# VOC domain-containing protein (Cunninghamellaceae): notes on a minibinder interface

Two neighboring histidines are the most distinctive feature of this site. They lie on a strand of the target, a VOC domain-containing protein from Cunninghamellaceae, with tyrosines and a phenylalanine close by. The binder is a 64-residue minibinder that meets this surface with one strand and one helix.

Target sequence: MLIHHVSILVKDFAAAKAFYTPLMEVFGYKPLYDIPDTYTGYFHEKKGYAEGSFGLSPSRTDHANNQHIGFSAESREQVEAFHKRALELGAKCNGPPGLRPQYGPTYYASFVIDADGNNIEAVYLGDA

Starting binder sequence: GVLFEIEPDMTDEEALESLREFLRENPHATAVGILVPPGRPMTEEFTEGLIQVEIEAWKEADEQ

The two are predicted to dock like this:
Amino acid sequence: MLIHHVSILVKDFAAAKAFYTPLMEVFGYKPLYDIPDTYTGYFHEKKGYAEGSFGLSPSRTDHANNQHIGFSAESREQVEAFHKRALELGAKCNGPPGLRPQYGPTYYASFVIDADGNNIEAVYLGDA
Amino acid sequence: GVLFEIEPDMTDEEALESLREFLRENPHATAVGILVPPGRPMTEEFTEGLIQVEIEAWKEADEQ
Repeated sequence: MLIHHVSILVKDFAAAKAFYTPLMEVFGYKPLYDIPDTYTGYFHEKKGYAEGSFGLSPSRTDHANNQHIGFSAESREQVEAFHKRALELGAKCNGPPGLRPQYGPTYYASFVIDADGNNIEAVYLGDA
Repeated sequence: GVLFEIEPDMTDEEALESLREFLRENPHATAVGILVPPGRPMTEEFTEGLIQVEIEAWKEADEQ
């Protein structure tokens, strides 16, 4: 990931929190910055603010989201858990866990579509 | 979405002010990503400052 901090606007803030809070726990992230009805920020519980962060805020416009956001996983097991958990939470599959050799010999990823239409990826690249 | 890059020589205050102006120039953005130079310290106070700038900018855009 080239980006250290990402925030997205979501159409249904409460529903997005209900989806992302348990989903981000797959990566060890918790909603450590939470302002009611305004912003929820997910940070790595153990690695802290030096690790990248992801945030949600309610949309006040009619803009549709269809961003592609990739999360760095620490293992293939996290990539698999991400996909399973996301589907349990109501996301649509957009690519099951597996190797994507066209992106690199160890590129292991899964993809889901969230309620706002965003393509959310978990990717493990192997040892860096 | 839009990407904002923190320049290597920016102080935390300069980065917050620069982000504020950047978001004012991009009021229709529905996502923001922030690129950070390698090795730049990212403290809790600075990170929360970035978030507050984003919240303020989105409120201003809604009011415009």

Every structure and every effect described here was computed from a predicted model of the complex, and none has been confirmed by experiment.

## The site and the starting interface

The histidines are the target's His4 and His5. In the starting model, the binder's strand 2 ran alongside them, with backbone hydrogen bonds from the binder's Thr30 to the target's Leu9, Val32 to Ser7, and Ile34 to both histidines. The binder's helix 2 covered the rest: Ile51 sat among His5, Tyr33, Tyr39 and Phe43, Glu54 hydrogen-bonded to His5 and Ser7, and Trp58 lay over Ser7, Leu9, Tyr39 and Ser57. Near the helix's end, the binder's Asp62 formed a salt bridge with the target's Arg60.

Each variant below was built on the running best, which at first was the starting design. A variant replaced it only if it was predicted to bind better.

## Helix 2 beside Tyr39 and Tyr49

On this prediction, isoleucine 55 to valine would make binding no different, so the running best stayed. Ile55, on helix 2, packed against the target's Thr38 and Tyr39, and Val55 kept both contacts. Valine is only slightly smaller and equally greasy, which probably explains the tie.

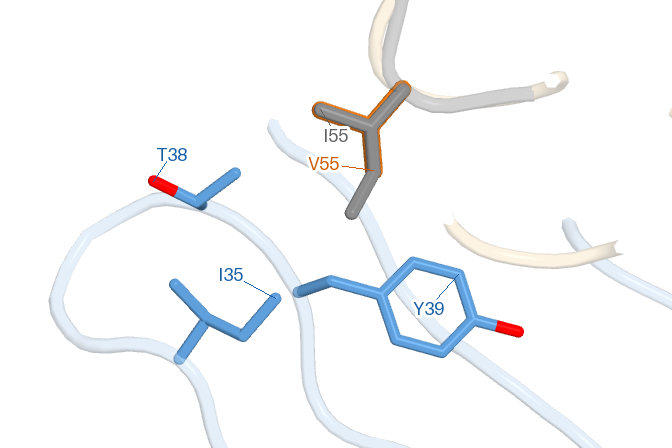
Isoleucine 55 to valine, with the old side chain in gray, the new one in orange, and the target's Ile35, Thr38 and Tyr39 in blue. In every panel, a dashed line is a polar contact in that particular model; the description keeps to bonds found in a majority of the models.

What was modeled next was glutamate 44 to proline, and it appeared to leave predicted binding unaffected; it was not carried forward. Residue 44 sits near the start of helix 2, against the target's Tyr49. Proline kept that contact, and the binder's Glu48 gained a hydrogen bond to the same tyrosine. Proline is often tolerated at the start of a helix, which may be why nothing was lost.

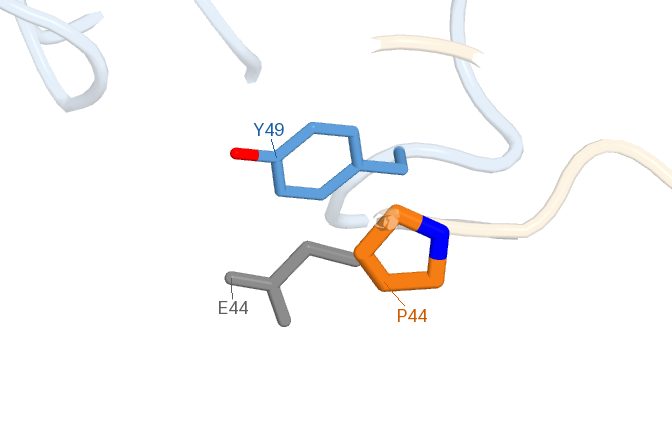
Glutamate 44 to proline, beside the target's Tyr49.

## Strand 2 and the core of the helix

Variant valine 32 to glutamine with isoleucine 51 to tryptophan → predicted affinity loss, and a large one. Val32 had paired through its backbone with the target's Ser7, while Ile51 filled the space between His5, Tyr33, Tyr39 and Phe43. Neither new side chain could be placed reliably, so their contacts cannot be read. Tryptophan may simply be too big for Ile51's place, but the two changes were never separated. The running best stayed.

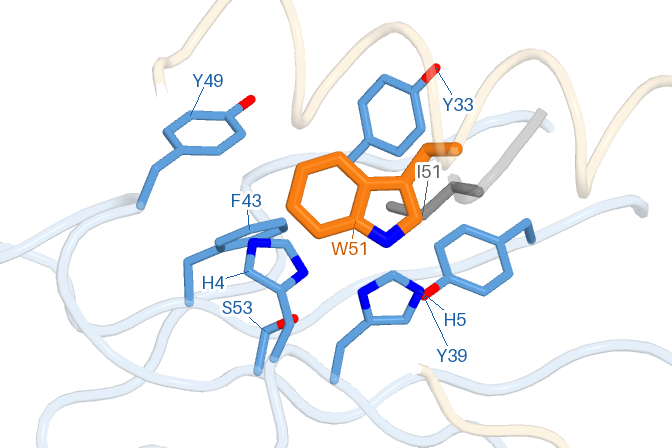
Isoleucine 51 to tryptophan, with the target's His5, Tyr33, Tyr39 and Phe43 among the residues drawn.

Curator note: with alanine 31 to glutamine in place, the binder plausibly bound the target worse, by a clear margin in the prediction. Ala31, on strand 2, had rested on the target's Ile8 and Gln67. Gln31 touched those and Val6 as well, yet the binder's Trp58 lost Ser7 and Ser57. The longer side chain may have crowded the interface and cost more than it added. The change was dropped.

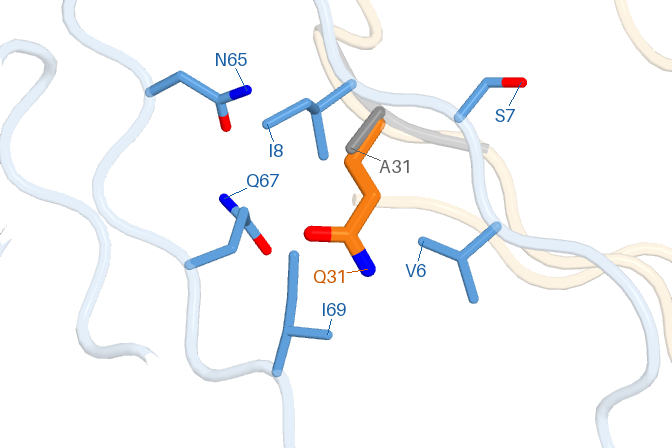
Alanine 31 to glutamine, near the target's Val6, Ile8 and Gln67.

Carrying threonine 47 to lysine, the complex was predicted to be as stable as the running best, which was kept. Thr47, on helix 2, had packed against the target's Phe43 and Tyr49. The lysine kept both, added packing on His4, and hydrogen-bonded to His4, Ser53 and the backbone of Tyr49 and Glu51. Why so many new contacts brought no gain is not visible in the model; the cost of pulling a charged group out of water is one possibility.

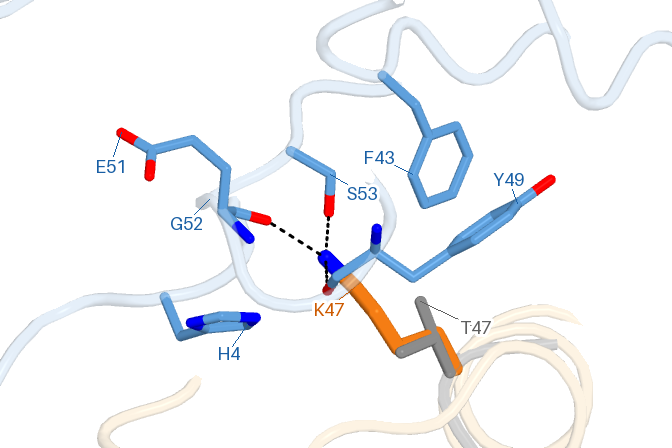
Threonine 47 to lysine, with the target's His4, Phe43, Tyr49, Glu51 and Ser53 among the residues drawn.

Leucine 35 to lysine together with glutamate 54 to aspartate appeared to impair predicted binding plainly, and neither change was kept. Leu35, on strand 2, had packed on the target's Ile3; Lys35 reached both Ile3 and Met1. Asp54 held its hydrogen bond to Ser7 but lost the one to His5, perhaps because aspartate is shorter. Elsewhere on the binder, Ile51 lost His5 and Trp58 lost Ser7. The pair does not show which change did the harm.

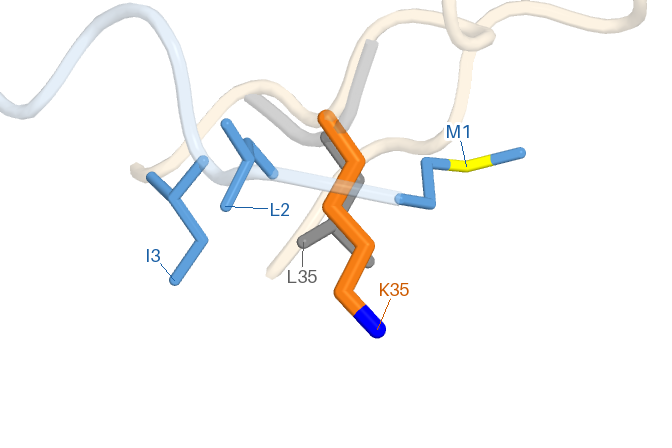
Leucine 35 to lysine, beside the target's Met1, Leu2 and Ile3.

## The tyrosine patch and the Met1 to Ile3 end

On this prediction, glutamate 44 to aspartate would make binding no different, and the running best was unchanged. Asp44 still packed on the target's Tyr49, and the binder's Glu48 again gained a hydrogen bond to that tyrosine. Since proline had also tied here, neither the length nor the charge of this side chain seems to matter much.

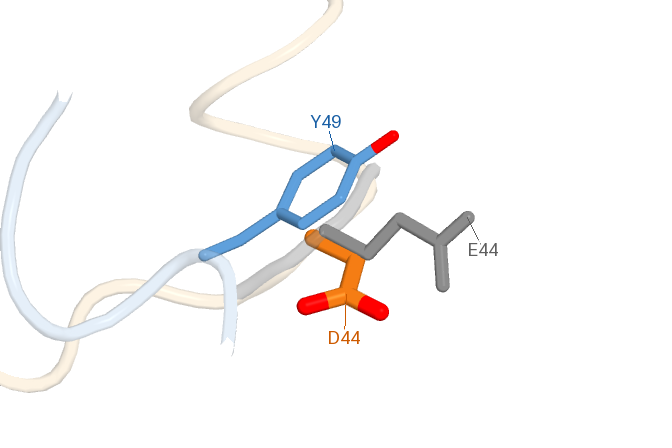
Glutamate 44 to aspartate, beside the target's Tyr49.

What was modeled next was glutamate 48 to leucine, and it appeared to leave predicted binding unaffected, so it went no further. Glu48, one helical turn on from residue 44, had packed on the target's Tyr33. Leu48 covered Tyr33 and Tyr49, but the binder's Thr47 let go of Tyr49. A greasy side chain suits these rings, though the gain may have been offset by that loss.

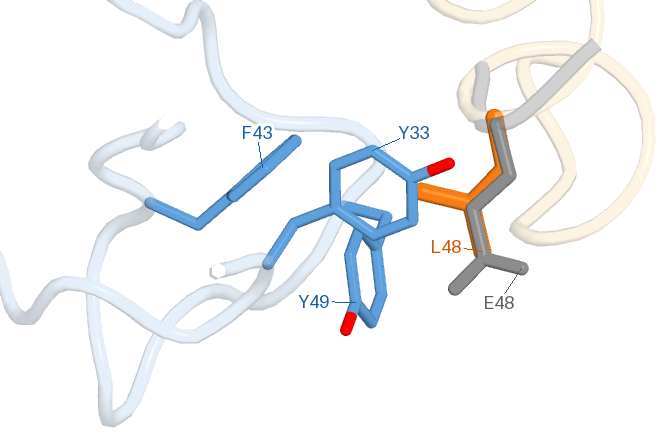
Glutamate 48 to leucine, near the target's Tyr33, Phe43 and Tyr49.

Variant leucine 35 to methionine with threonine 47 to leucine → predicted affinity parity, with no replacement of the running best. Met35 packed on the target's Met1 as well as Ile3. Leu47 gained His4, kept Tyr49 and lost Phe43, while the binder's Glu44 picked up a hydrogen bond to Tyr49. Both new side chains are hydrophobic and suited to these neighbors, but the contacts do not show why the additions failed to help.

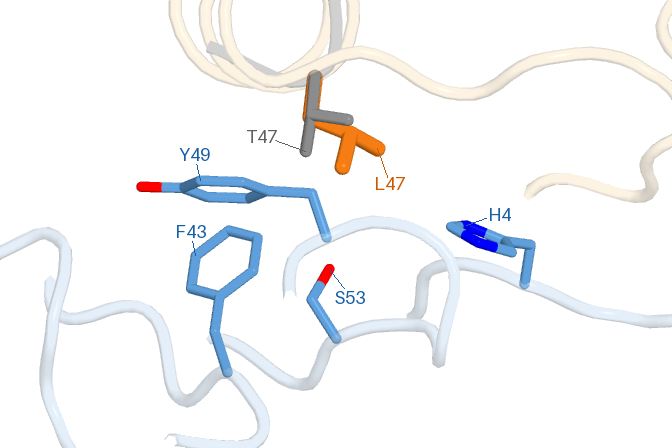
Threonine 47 to leucine, near the target's His4, Phe43, Tyr49 and Ser53.

Curator note: with histidine 28 to phenylalanine and isoleucine 51 to arginine in place, the binder plausibly bound the target far worse, and both were discarded. His28, in a loop, had made no lasting contact with the target, whereas Ile51 sat at the center of the helix's contacts. Neither replacement settled into a trustworthy position. Arginine's charge is a poor match for Ile51's largely greasy surroundings and may be the larger problem, but the pair leaves that open.

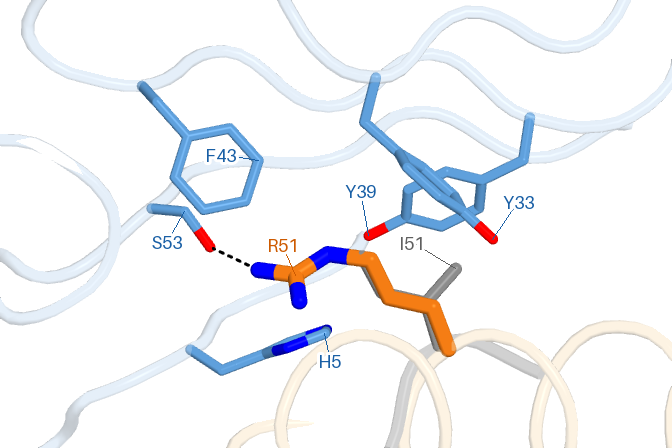
Isoleucine 51 to arginine, with the target's His5, Tyr33, Tyr39, Phe43 and Ser53.

Carrying leucine 35 to methionine alone, the complex was predicted to be as stable as the running best, which stayed in place. Met35 again touched the target's Met1 and Ile3, where Leu35 had touched only Ile3. The two side chains are similar in size and greasiness, a likely reason for the tie.

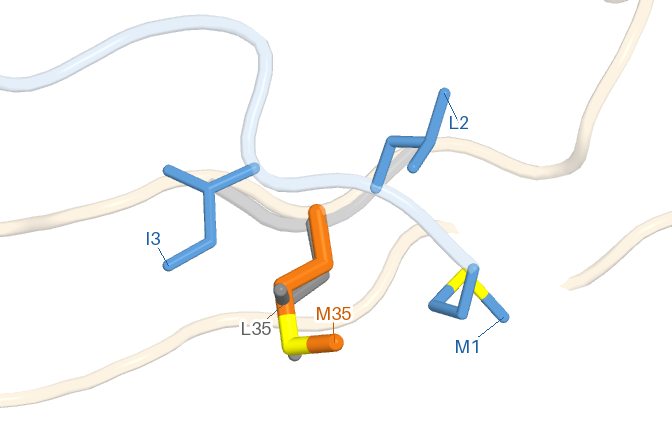
Leucine 35 to methionine, beside the target's Met1, Leu2 and Ile3.

## The strand end at Leu2 and His4, and the loop at His63

Valine 36 to alanine appeared to improve predicted binding, by a clear margin, and was carried forward as the new running best. Val36, at the end of strand 2, had packed on the target's His4. Ala36 kept that contact and gained a backbone hydrogen bond with Leu2. The binder's Ile34 and Thr47 also reached His4, and Met42 reached Ala50. The smaller side chain may have let the two surfaces sit closer.

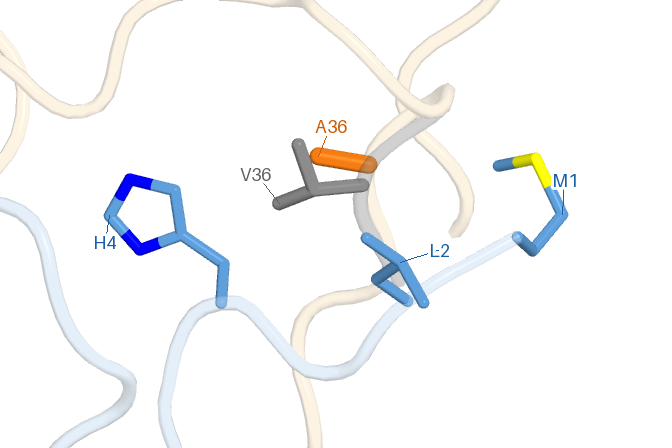
Valine 36 to alanine, beside the target's Met1, Leu2 and His4.

On this prediction, threonine 30 to asparagine with glutamate 44 to arginine would make binding clearly stronger, and both changes entered the running best. Thr30 had hydrogen-bonded to the target's Asn65 and Gln67. Asn30 bonded instead to the backbone of Ala64, while keeping its own backbone bond to Leu9 and its packing on His63. Arg44 stayed against Tyr49, as every residue tried there had. The altered bonding at residue 30 may have helped, but the credit cannot be divided.

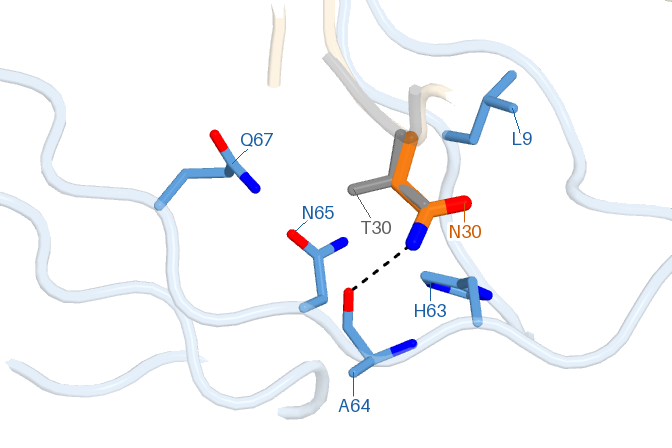
Threonine 30 to asparagine, near the target's Leu9, His63, Ala64, Asn65 and Gln67.

What was modeled next was leucine 35 to tryptophan with tryptophan 58 to leucine, and it appeared to impair predicted binding severely; the running best stood. Trp35 left the target's Met1 and Ile3 for Leu2, packing on it and hydrogen-bonding to its backbone. Leu58 kept only Leu9, losing Ser7, Tyr39 and Ser57. The binder's Ile34 and Ala36 also came away from His4. Leucine is too small to cover what Trp58 had covered, a probable part of the loss, though the changes came together.

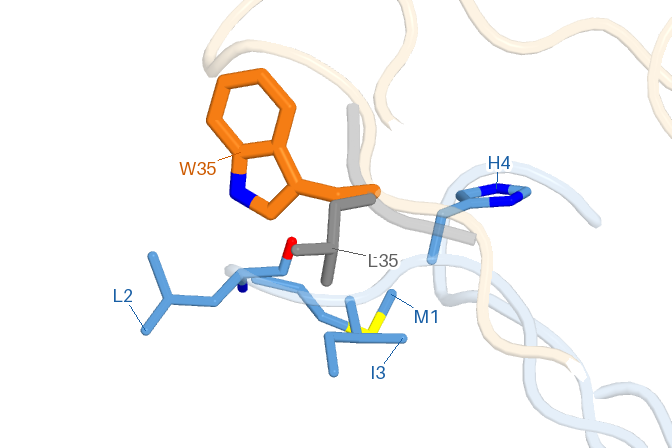
Leucine 35 to tryptophan, beside the target's Met1, Leu2, Ile3 and His4.

## Residues 30, 36 and 54 around the histidines

Variant asparagine 30 to threonine with glutamate 54 to glutamine → predicted affinity loss, of moderate size, and neither was kept. Thr30 regained hydrogen bonds to the target's Asn65 and Gln67 but gave up the backbone of Ala64. Gln54 still hydrogen-bonded to His5 and Ser7, though it no longer packed on His5. The binder's Ile34 and Ala36 lost His4. Removing glutamate's negative charge beside a histidine may have contributed, but so may the change at residue 30.

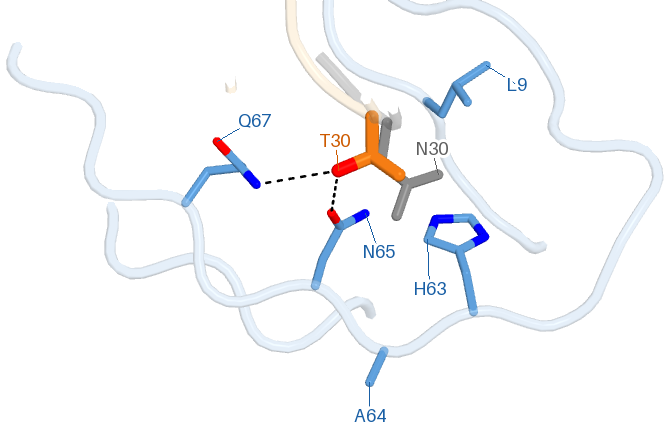
Asparagine 30 to threonine, near the target's Leu9, His63, Ala64, Asn65 and Gln67.

Curator note: with asparagine 30 to aspartate and glutamine 52 to valine in place, the binder plausibly bound the target far worse, so the running best was retained. Asp30 kept its backbone bond to the target's Leu9 and bonded to Gln67, but lost His63 and the backbone of Ala64. On helix 2, Gln52 had hydrogen-bonded to Tyr33; Val52 only grazed it. Valine's side chain cannot form such a bond, which may explain part of the drop.

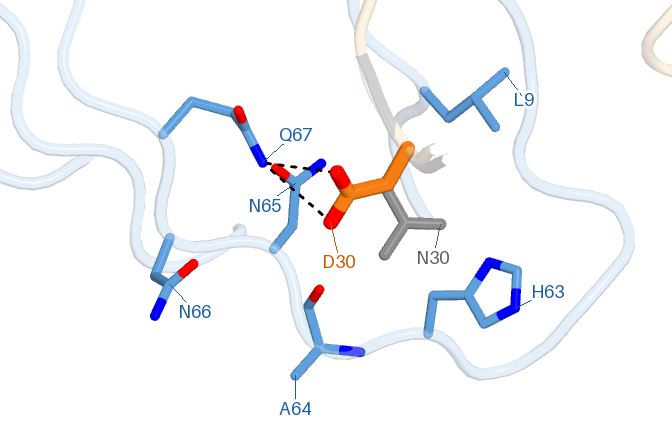
Asparagine 30 to aspartate, with the target's Leu9, His63, Ala64 and Gln67 among the residues drawn.

Carrying alanine 36 to proline and arginine 44 to asparagine, the complex was predicted to be far less stable than the running best, which remained. Pro36 still packed on the target's His4 but lost the backbone bond with Leu2, while Asn44 kept Tyr49. The binder's Ile34 also lost His4, and Pro38 lost Leu2. Proline generally disrupts strand pairing, so it is the likelier cause, though not an isolated one.

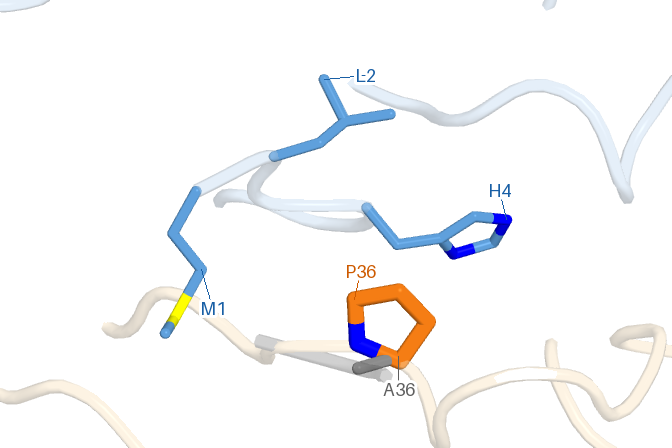
Alanine 36 to proline, beside the target's Met1, Leu2 and His4.

Alanine 36 to valine appeared to impair predicted binding plainly, and alanine was kept. Val36 held both the backbone bond with the target's Leu2 and the packing on His4, so neither contact explains the drop. Around it, however, the binder's Ile34 lost His4, Pro38 lost Leu2 and Met42 lost Ala50. The extra bulk may have pushed these neighbors away, in line with the earlier valine-to-alanine result.

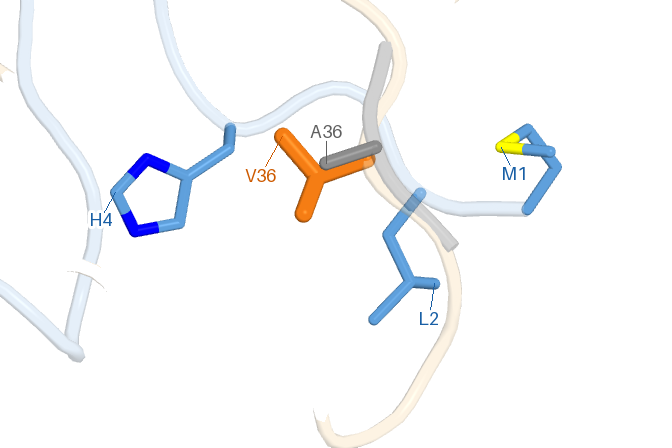
Alanine 36 to valine, beside the target's Met1, Leu2 and His4.

On this prediction, glutamate 54 to arginine would make binding far weaker, and it was not adopted. Glu54 had hydrogen-bonded to the target's His5 and Ser7 and packed on His5; Arg54 kept only Ser7. The binder's Trp58 gained Thr38 and the backbone of Pro58, but Ala31 lost Ile8 and Ile34 lost His4. Putting a positive charge where a negative one had faced a histidine is a plausible reason.

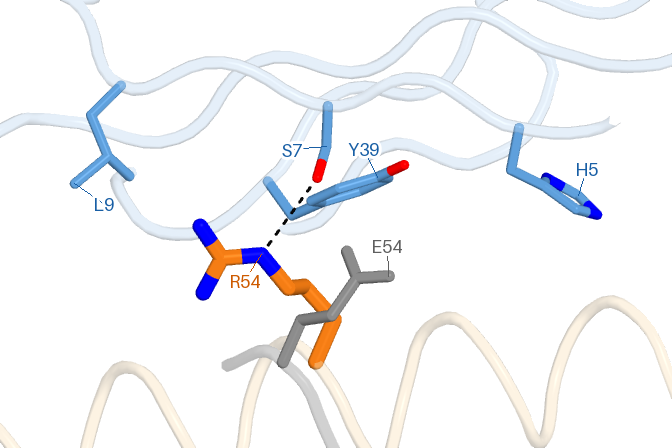
Glutamate 54 to arginine, near the target's His5, Ser7, Leu9 and Tyr39.

## The finished design

The overall best was the design carrying asparagine 30, alanine 36 and arginine 44. It was predicted to bind far better than the starting design, and its interface was modeled with confidence.

Final binder sequence: GVLFEIEPDMTDEEALESLREFLRENPHANAVGILAPPGRPMTREFTEGLIQVEIEAWKEADEQ

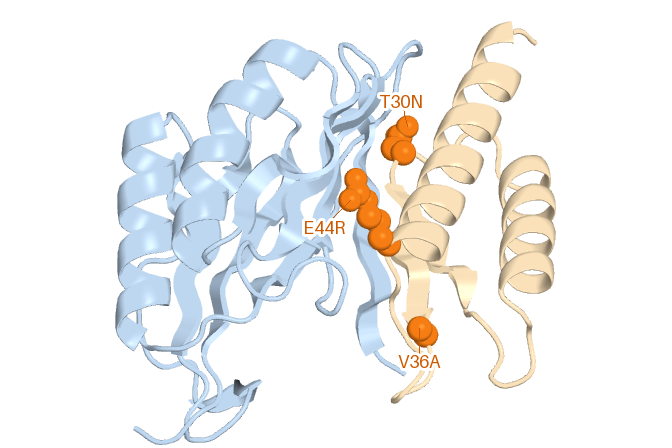
The whole final complex, with the target in pale blue, the binder in pale orange, and the side chains that differ from the start as orange spheres.

## What this target wants from a binder

The predictions favor a binder strand paired with the target's first strand, from Leu2 to Leu9. In the final model, the backbones of the binder's Asn30, Val32, Ile34 and Ala36 carried that pairing. Residue 36 should be small: valine was worse in both comparisons, and proline fell far behind, though in company. Residue 31 also favored alanine over glutamine. Leucine or methionine served equally well at residue 35, while lysine and tryptophan appeared there only in losing pairs.

On the helix, the predictions favor a mid-sized greasy residue at 51, a broad aromatic at 58, and glutamine at 52 to bond with Tyr33. The evidence for all three comes from paired changes. Glutamate at 54 has firmer support, since arginine alone was far worse; aspartate and glutamine also lost, but in pairs. Asparagine at 30 looks promising beside Ala64, although it was never tested alone.

Residues 44, 47, 48 and 55 were forgiving: most replacements there made no predicted difference, and arginine 44 gained only alongside asparagine 30. The things to avoid are bulk where the strands meet, positive charge facing His5, and any trade that pulls the binder's Ile34 away from His4, a contact missing from every variant that lost ground after it first formed. Extra contacts alone were no guide, as lysine 47 showed.